Student: The target is a carrier domain-containing protein from the Rhizobium/Agrobacterium group, possibly just one domain of it: MEIGLIKDALTQGINDNFGILIADDNAGIPFRQISELNFDSLRALEFVEMVEILFDFRIDLYSDDVQTNFRDLNTLALLCKRKLDDAAVFTRA

The starting design is an 88-residue minibinder: SKEERRAEIVRRFIILAYQDIVAQNGEEISEETVEQLEQAAEAAAEQVNIEEAIEELQEKKAASDPEAQPYVEQLIEAAEKLKAALQQ

Structure prediction before any mutation:
Amino acid sequence: MEIGLIKDALTQGINDNFGILIADDNAGIPFRQISELNFDSLRALEFVEMVEILFDFRIDLYSDDVQTNFRDLNTLALLCKRKLDDAAVFTRA
Amino acid sequence: SKEERRAEIVRRFIILAYQDIVAQNGEEISEETVEQLEQAAEAAAEQVNIEEAIEELQEKKAASDPEAQPYVEQLIEAAEKLKAALQQ
Repeated sequence: MEIGLIKDALTQGINDNFGILIADDNAGIPFRQISELNFDSLRALEFVEMVEILFDFRIDLYSDDVQTNFRDLNTLALLCKRKLDDAAVFTRA
Repeated sequence: SKEERRAEIVRRFIILAYQDIVAQNGEEISEETVEQLEQAAEAAAEQVNIEEAIEELQEKKAASDPEAQPYVEQLIEAAEKLKAALQQ
């Protein structure tokens, strides 16, 4: 899946689940600095679950380095792309 | 099962909360204190529900060095927030 489509799906998912629209110009702003998101540990868990539903993969809290990768829309999209690319390699086997 | 689903929610939350505490405190938290907080979080994350996880955290707080106790307390406070959310 192309990174632009991943970012679109994340943006839609965040809006659908939390009512917040993150404009592309703001894709580099940490979620914790977006006050409307109220991004605490509970919200982070909700983001993990949202991503798992959106893309049909599992997040491992250690190997996927959630603290680093769930920083902003850009970093999260890159993580999702890596996991989708890894999943595609396994299904070709 | 419902029991496995609830245990997974508790486990994931405890780990996320512990990681958050470490990140928020950066270099001011010693490696020994991080290790004690991590051990408390891992013990709590193995419990079957949020009430047992909180009890385990309270036992680990009491057993931890004074430097680590405020951080284990922060994790207890986060776990109490999850407990309240699950009761809704």

Where do they meet?

Tutor: The target offers a mostly helical surface, with hydrophobic Leu42, Ala44, Leu45, Leu61, Tyr62 and Val66 amid charged Arg32, Asp40, Glu49, Glu52 and Arg58. The binder lays helix 1 across it, with Lys81 reaching in from helix 4. The structures, and every verdict on whether binding rises, falls or holds, are computed rather than measured.

Student: What does mutating the binder's glutamate 51 to aspartate do?

Tutor: It is predicted to be harmless. Neither side chain at this helix 3 position keeps contact with the target. Packing against the target's Ala44 and Gln67 drops away elsewhere, at no evident cost. The starting design remains the current lead.

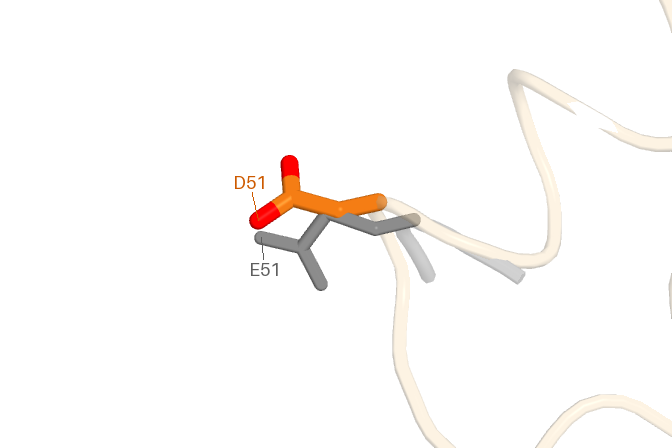
Glutamate 51 to aspartate, with the old side chain gray and the new one orange; target residues, blue in close-ups, are too distant to appear here. The close-ups each come from a single predicted structure, whose polar contacts are dashed; the description keeps to bonds found in a majority of the models.

Student: And glutamate 31 to proline?

Tutor: Computed binding is about level, so the mutation is not kept. This helix 2 position has no lasting target contact either way.

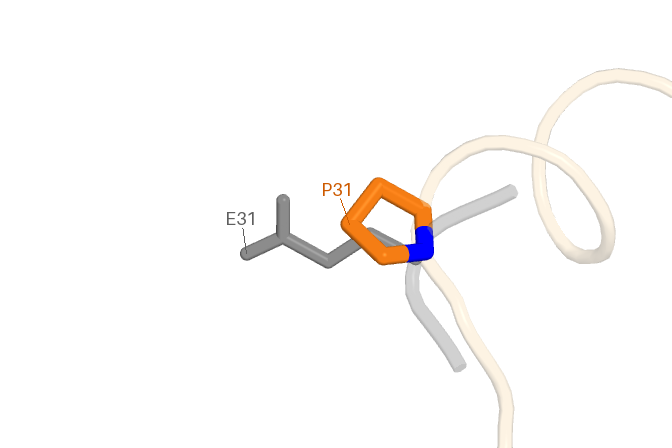
Glutamate 31 to proline, with no target residue near enough to show.

Student: What about phenylalanine 13 to leucine?

Tutor: It comes out far ahead in the prediction and becomes the current lead. Both residues rest against the target's Ser41 and Leu42 from helix 1, so the contacts alone don't explain the gain. Perhaps the smaller leucine fits there more comfortably than a rigid aromatic ring.

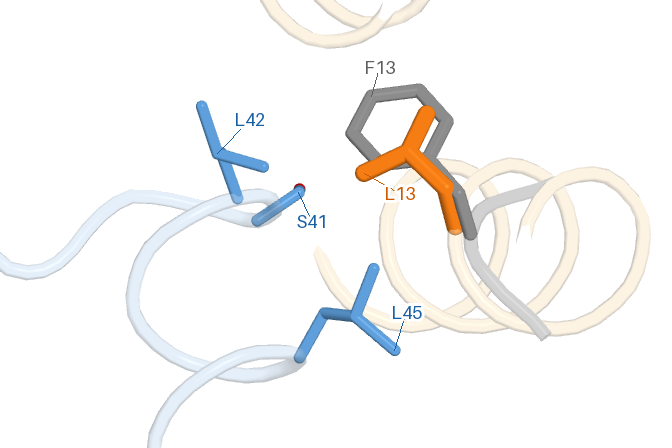
Phenylalanine 13 to leucine, beside the target's Ser41, Leu42 and Leu45.

Student: The next step combines alanine 17 to threonine, glutamine 19 to methionine and lysine 81 to glutamate. How does it fare?

Tutor: Computed binding goes down, and the mutations are dropped. Thr17 gains a hydrogen bond to the target's Ser41, and Met19 settles against its Leu61 and Tyr62. However, Glu81 replaces a salt bridge to the target's Asp40 with two neighboring negative charges, and the binder's Leu16 loses the target's Val66. Repulsion is a plausible cause, though it is not isolated.

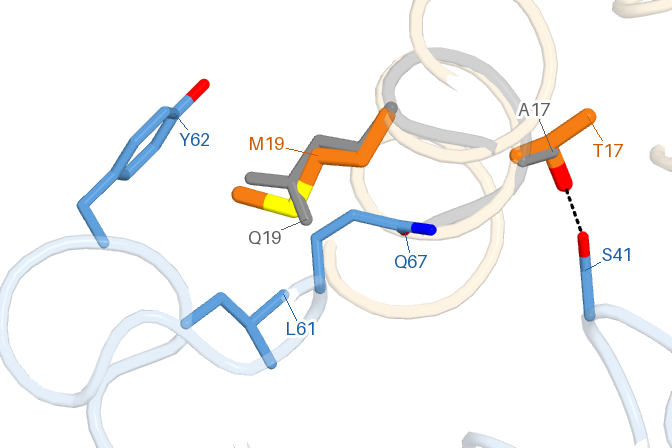
Glutamine 19 to methionine and alanine 17 to threonine, with the target's Ser41, Leu61, Tyr62 and Gln67.

Student: How about arginine 12 to leucine, leucine 16 to asparagine and leucine 82 to phenylalanine?

Tutor: That is predicted to be very damaging, and no reliable complex emerges. In the current lead, Arg12 lies against the target's Leu45 and Leu61, pairs with its Glu52 and hydrogen-bonds to its Ile59 backbone. Leu16 nestles among the target's Ala44, Leu45, Leu61 and Val66. Leucine cannot make arginine's polar bonds, and asparagine is poorly suited to hydrophobic surroundings. Either could matter, as could extra bulk at binder position 82, which only grazes the target's Leu42.

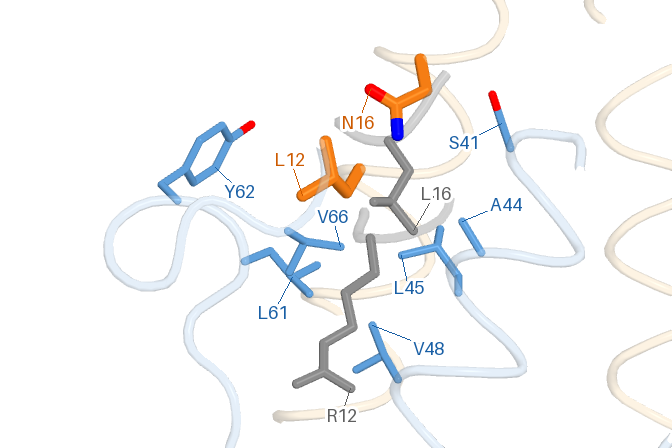
Arginine 12 to leucine and leucine 16 to asparagine, near the target's Ala44, Leu45, Leu61 and Val66.

Student: What follows from isoleucine 9 to leucine, isoleucine 50 to proline and glutamine 87 to glutamate?

Tutor: The set is predicted to be helpful, and all three join Leu13 in the current lead. Ile9 only brushes the target's Leu45 and Glu49, whereas Leu9 packs against that leucine. The binder's Arg5 also regains the salt bridge to the target's Glu49 seen in the starting design. Positions 50 and 87, in helices 3 and 4, have no persistent target contact. Leu9 is a tempting explanation, but the credit belongs to the set.

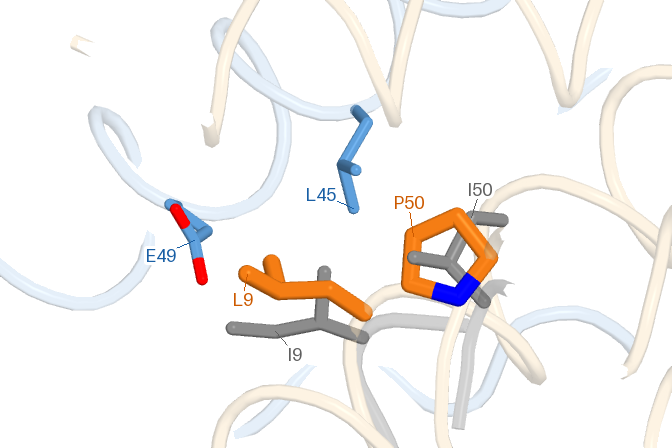
Isoleucine 9 to leucine and isoleucine 50 to proline, with the target's Leu45 and Glu49.

Student: And aspartate 20 to asparagine?

Tutor: It is predicted to be tolerated, without displacing the current lead. Asp20 forms a salt bridge with the target's Arg32 and a backbone hydrogen bond to its Gln67. Neutral Asn20 keeps just a hydrogen bond to that arginine, suggesting that a full negative charge is dispensable.

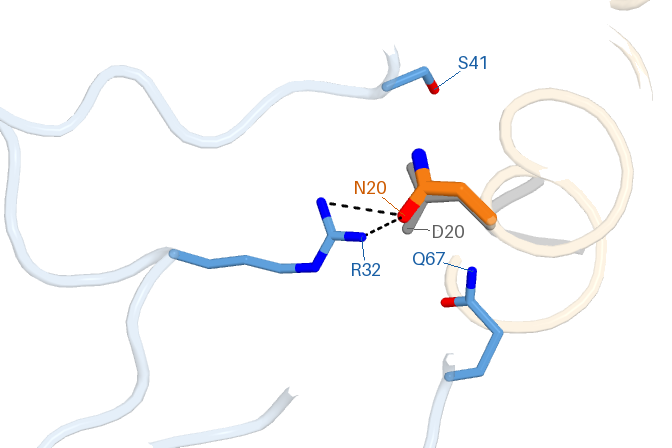
Aspartate 20 to asparagine, beside the target's Arg32, Ser41 and Gln67.

Student: What of isoleucine 15 to threonine, glutamine 19 to leucine and glutamine 74 to asparagine?

Tutor: The prediction is roughly a tie, so the current lead stays. Thr15 touches the target's Leu61 and Tyr62, as isoleucine does. Position 19 trades a hydrogen bond to the target's Leu61 backbone for packing against its Tyr62, perhaps an even exchange. Position 74 holds no steady contact.

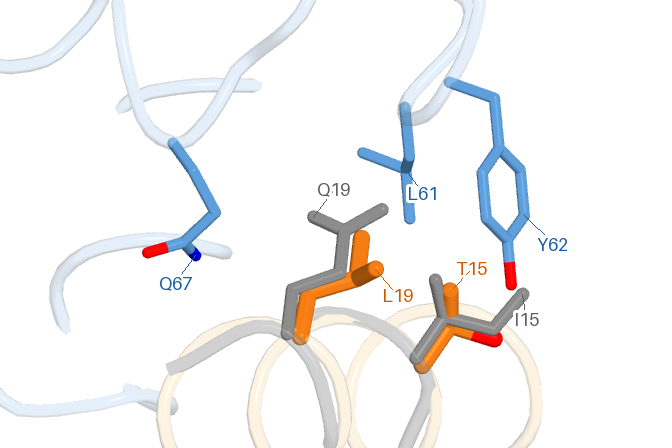
Glutamine 19 to leucine and isoleucine 15 to threonine, with the target's Leu61, Tyr62 and Gln67.

Student: What happens with aspartate 20 to lysine?

Tutor: This is expected to be a much weaker binder, and it cannot be placed on the target with confidence. Lysine would bring a positive charge toward the target's Arg32, probably turning attraction into repulsion. Alongside asparagine, it suggests that the position accepts a short neutral side chain but not a long positive one.

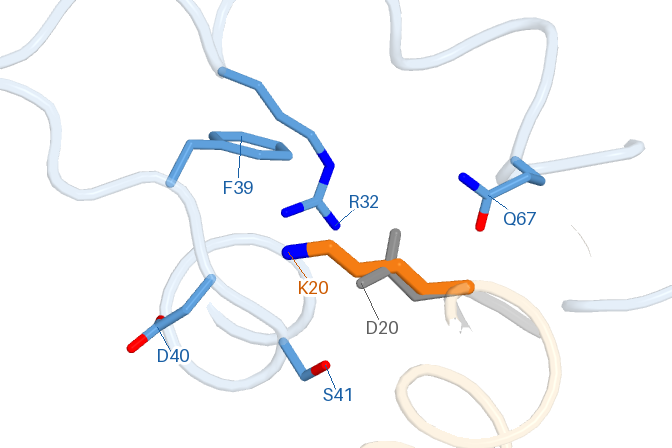
Aspartate 20 to lysine, overlaid on the current lead's pose near the target's Arg32, Asp40 and Gln67.

Student: And arginine 5 to lysine, leucine 9 to alanine and arginine 12 to tyrosine?

Tutor: Computed binding goes down sharply, leaving no trustworthy pose. Lysine could in principle still pair with the target's Glu49, but alanine offers its Leu45 less surface, and tyrosine cannot form a salt bridge with its Glu52. These possible costs cannot be separated.

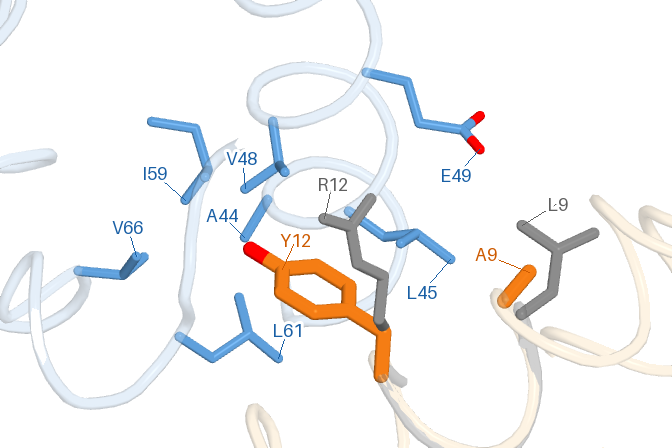
Arginine 12 to tyrosine and leucine 9 to alanine, overlaid on the current lead's pose by the target's Leu45, Glu49, Ile59 and Leu61.

Student: How do leucine 9 to isoleucine, leucine 16 to tyrosine and valine 48 to glycine fare?

Tutor: They come out far behind in the prediction. Ile9 again only skims the target's Leu45. Tyr16 reaches the target's Ser41 and Gln67 but gives up its Leu45 and Leu61, and the binder's Leu13 loses the target's Leu42. The larger ring may disturb the hydrophobic fit. Gly48, in a binder loop without steady target contact, might also loosen the fold.

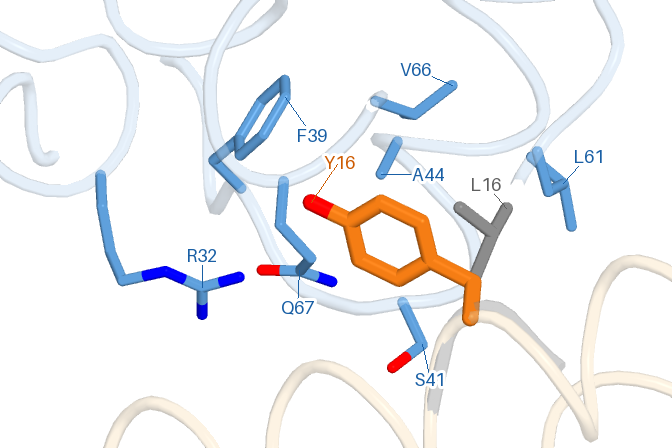
Leucine 16 to tyrosine, among the target's Ser41, Ala44, Leu61, Val66 and Gln67.

Student: What about glutamate 8 to tryptophan, arginine 12 to phenylalanine and leucine 16 to lysine?

Tutor: This step is predicted to be very harmful. The binder's placement becomes uncertain, so the explanation is an inference: the target's Arg58 and Glu52 both lose their salt-bridge partners, while lysine would push a charge into the hydrophobic patch.

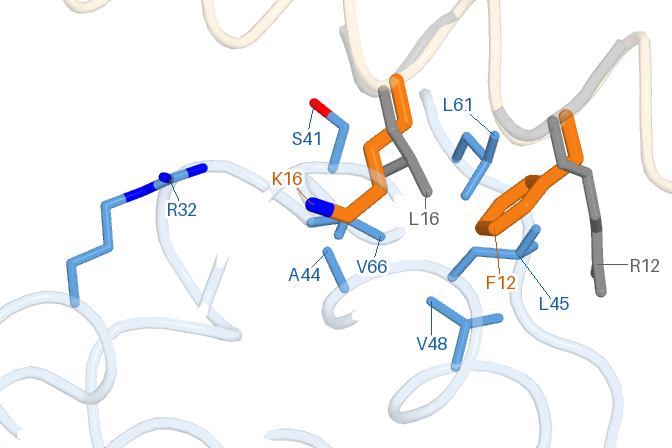
Arginine 12 to phenylalanine and leucine 16 to lysine, overlaid on the current lead's pose by the target's Leu45, Leu61 and Val66.

Student: And leucine 9 to methionine?

Tutor: Computed binding hardly moves, and leucine stays. Methionine also lies against the target's Leu45, so a flexible hydrophobic chain seems an adequate substitute. The binder's Gln19 loses its hydrogen bond to the target backbone without apparent penalty.

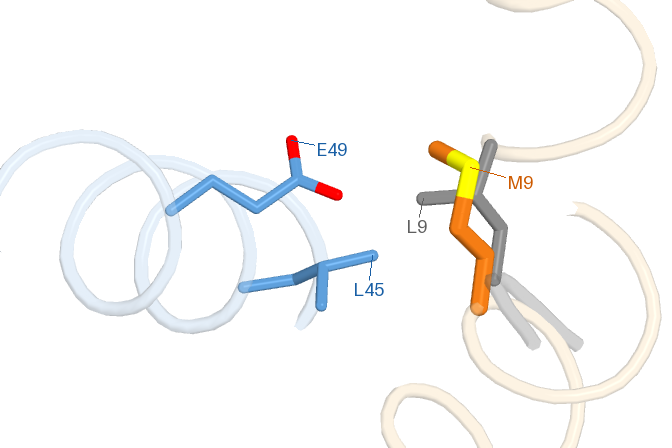
Leucine 9 to methionine, beside the target's Leu45 and Glu49.

Student: What does leucine 13 to valine do?

Tutor: It is predicted to be harmless, though it is not adopted. Valine keeps the target's Ser41 and touches its Leu45 instead of Leu42. Since valine matches leucine, and leucine far outdoes phenylalanine, the position appears to prefer a modest aliphatic side chain.

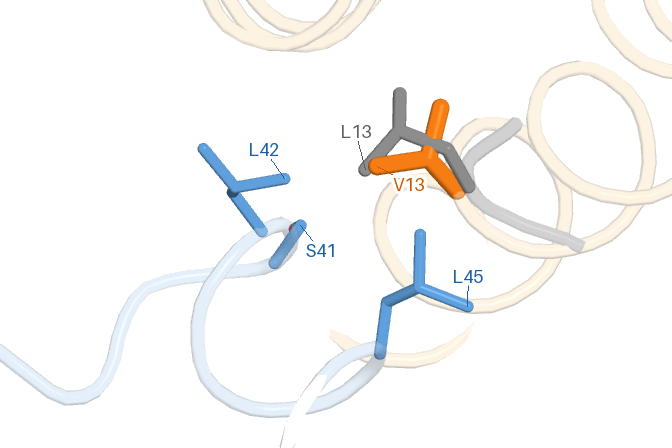
Leucine 13 to valine, with the target's Ser41, Leu42 and Leu45.

Student: How about leucine 9 to arginine, alanine 17 to glutamate and glutamine 19 to arginine?

Tutor: They come out about even in the prediction, leaving the current lead in place. Arg9 pairs with the target's Glu49, Glu17 hydrogen-bonds to its Ser41, and Arg19 adds a salt bridge to its Asp65. Meanwhile, binder positions 9, 16 and 23 lose packing against the target's Leu45, Val66 and Gln67, respectively. Gains and losses may cancel, and exposed salt bridges often add little because water competes for the charges.

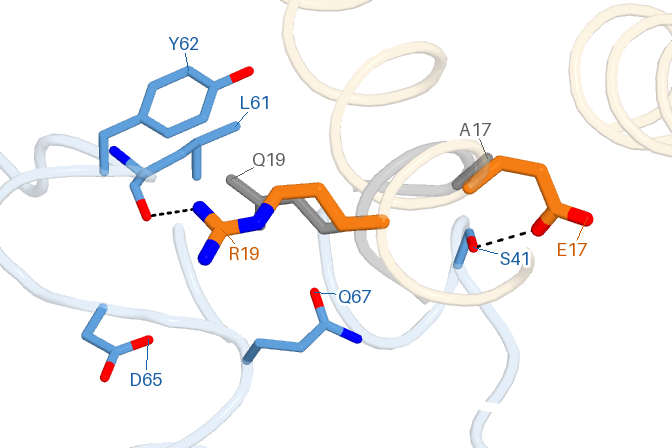
Glutamine 19 to arginine and alanine 17 to glutamate, near the target's Ser41, Tyr62, Asp65 and Gln67.

Student: And arginine 12 to leucine, leucine 16 to lysine and lysine 81 to histidine?

Tutor: A far weaker binder is expected, with no dependable bound arrangement. Leu12 cannot make arginine's polar bonds, Lys16 would face hydrophobic target residues, and mostly neutral histidine is a poorer partner for the target's Asp40. All three may contribute.

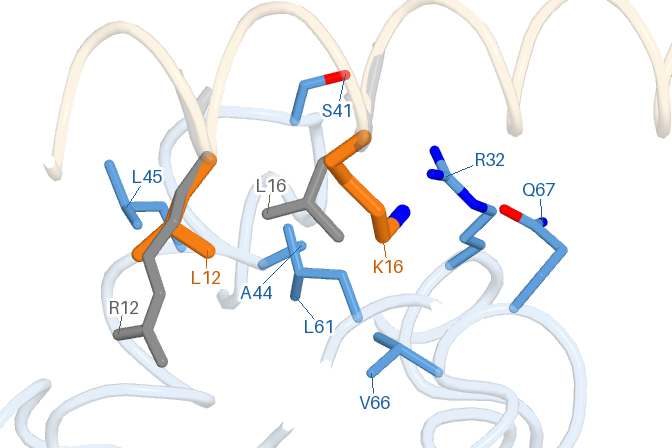
Leucine 16 to lysine and arginine 12 to leucine, overlaid on the current lead's pose by the target's Ala44, Leu45, Leu61 and Val66.

Student: What of leucine 16 to methionine, alanine 23 to glutamine and leucine 82 to tyrosine?

Tutor: Together they are predicted to be severely damaging, and no convincing pose remains to show why. Methionine is hydrophobic but lacks leucine's branching. The other mutations add bulk where Ala23 meets the target's Gln67 and where Leu82 lightly touches its Leu42 and Leu45, so crowding is possible.

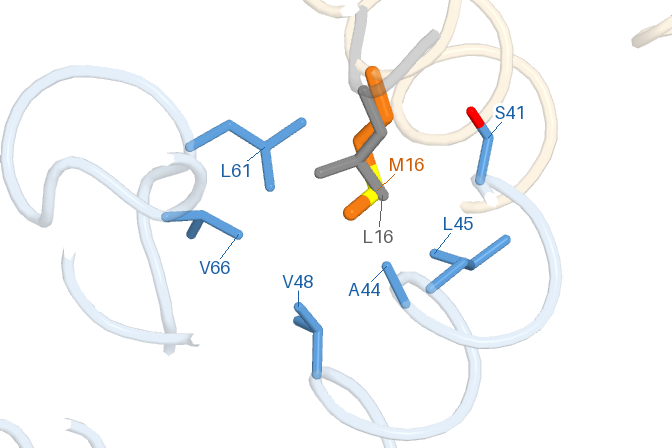
Leucine 16 to methionine, among the target's Ala44, Leu45, Leu61 and Val66.

Student: Which design is best overall?

Tutor: The one carrying phenylalanine 13 to leucine, isoleucine 9 to leucine, isoleucine 50 to proline and glutamine 87 to glutamate. It has a confidently modelled interface and is expected to be a much stronger binder than the start: SKEERRAELVRRLIILAYQDIVAQNGEEISEETVEQLEQAAEAAAEQVNPEEAIEELQEKKAASDPEAQPYVEQLIEAAEKLKAALEQ

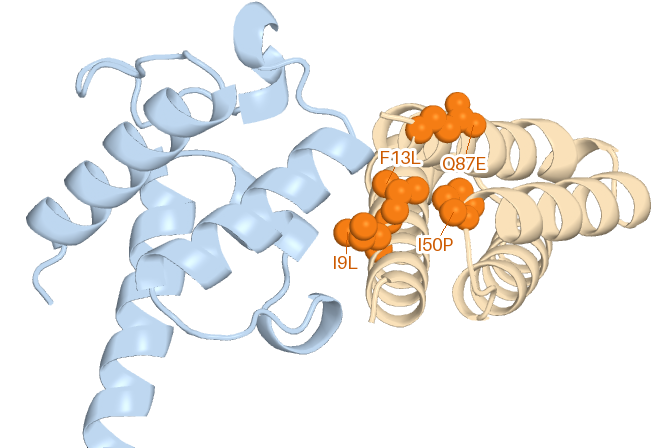
The final complex, with the target pale blue, the binder pale orange and side chains that differ from the start as orange spheres.

Student: So what does this target want from a binder?

Tutor: The predictions favor a helix with moderately sized aliphatic side chains facing the hydrophobic patch. The clearest case is binder position 13, with leucine or valine rather than phenylalanine. Leucine or methionine suits position 9. Leu16 and Arg12 appear to carry the center, one filling the patch and the other combining packing with polar bonds. Every step replacing either falls far behind, although always alongside other mutations.

Around that center, they favor complementary charges: the binder's Arg5, Glu8, Asp20 and Lys81 opposite the target's Glu49, Arg58, Arg32 and Asp40. Asparagine also serves at position 20, and positions 15 and 19 allow some variety. They argue against lysine at 20 and, less directly, against an acid at 81, polar or aromatic residues at 16, and giving up arginine at 12.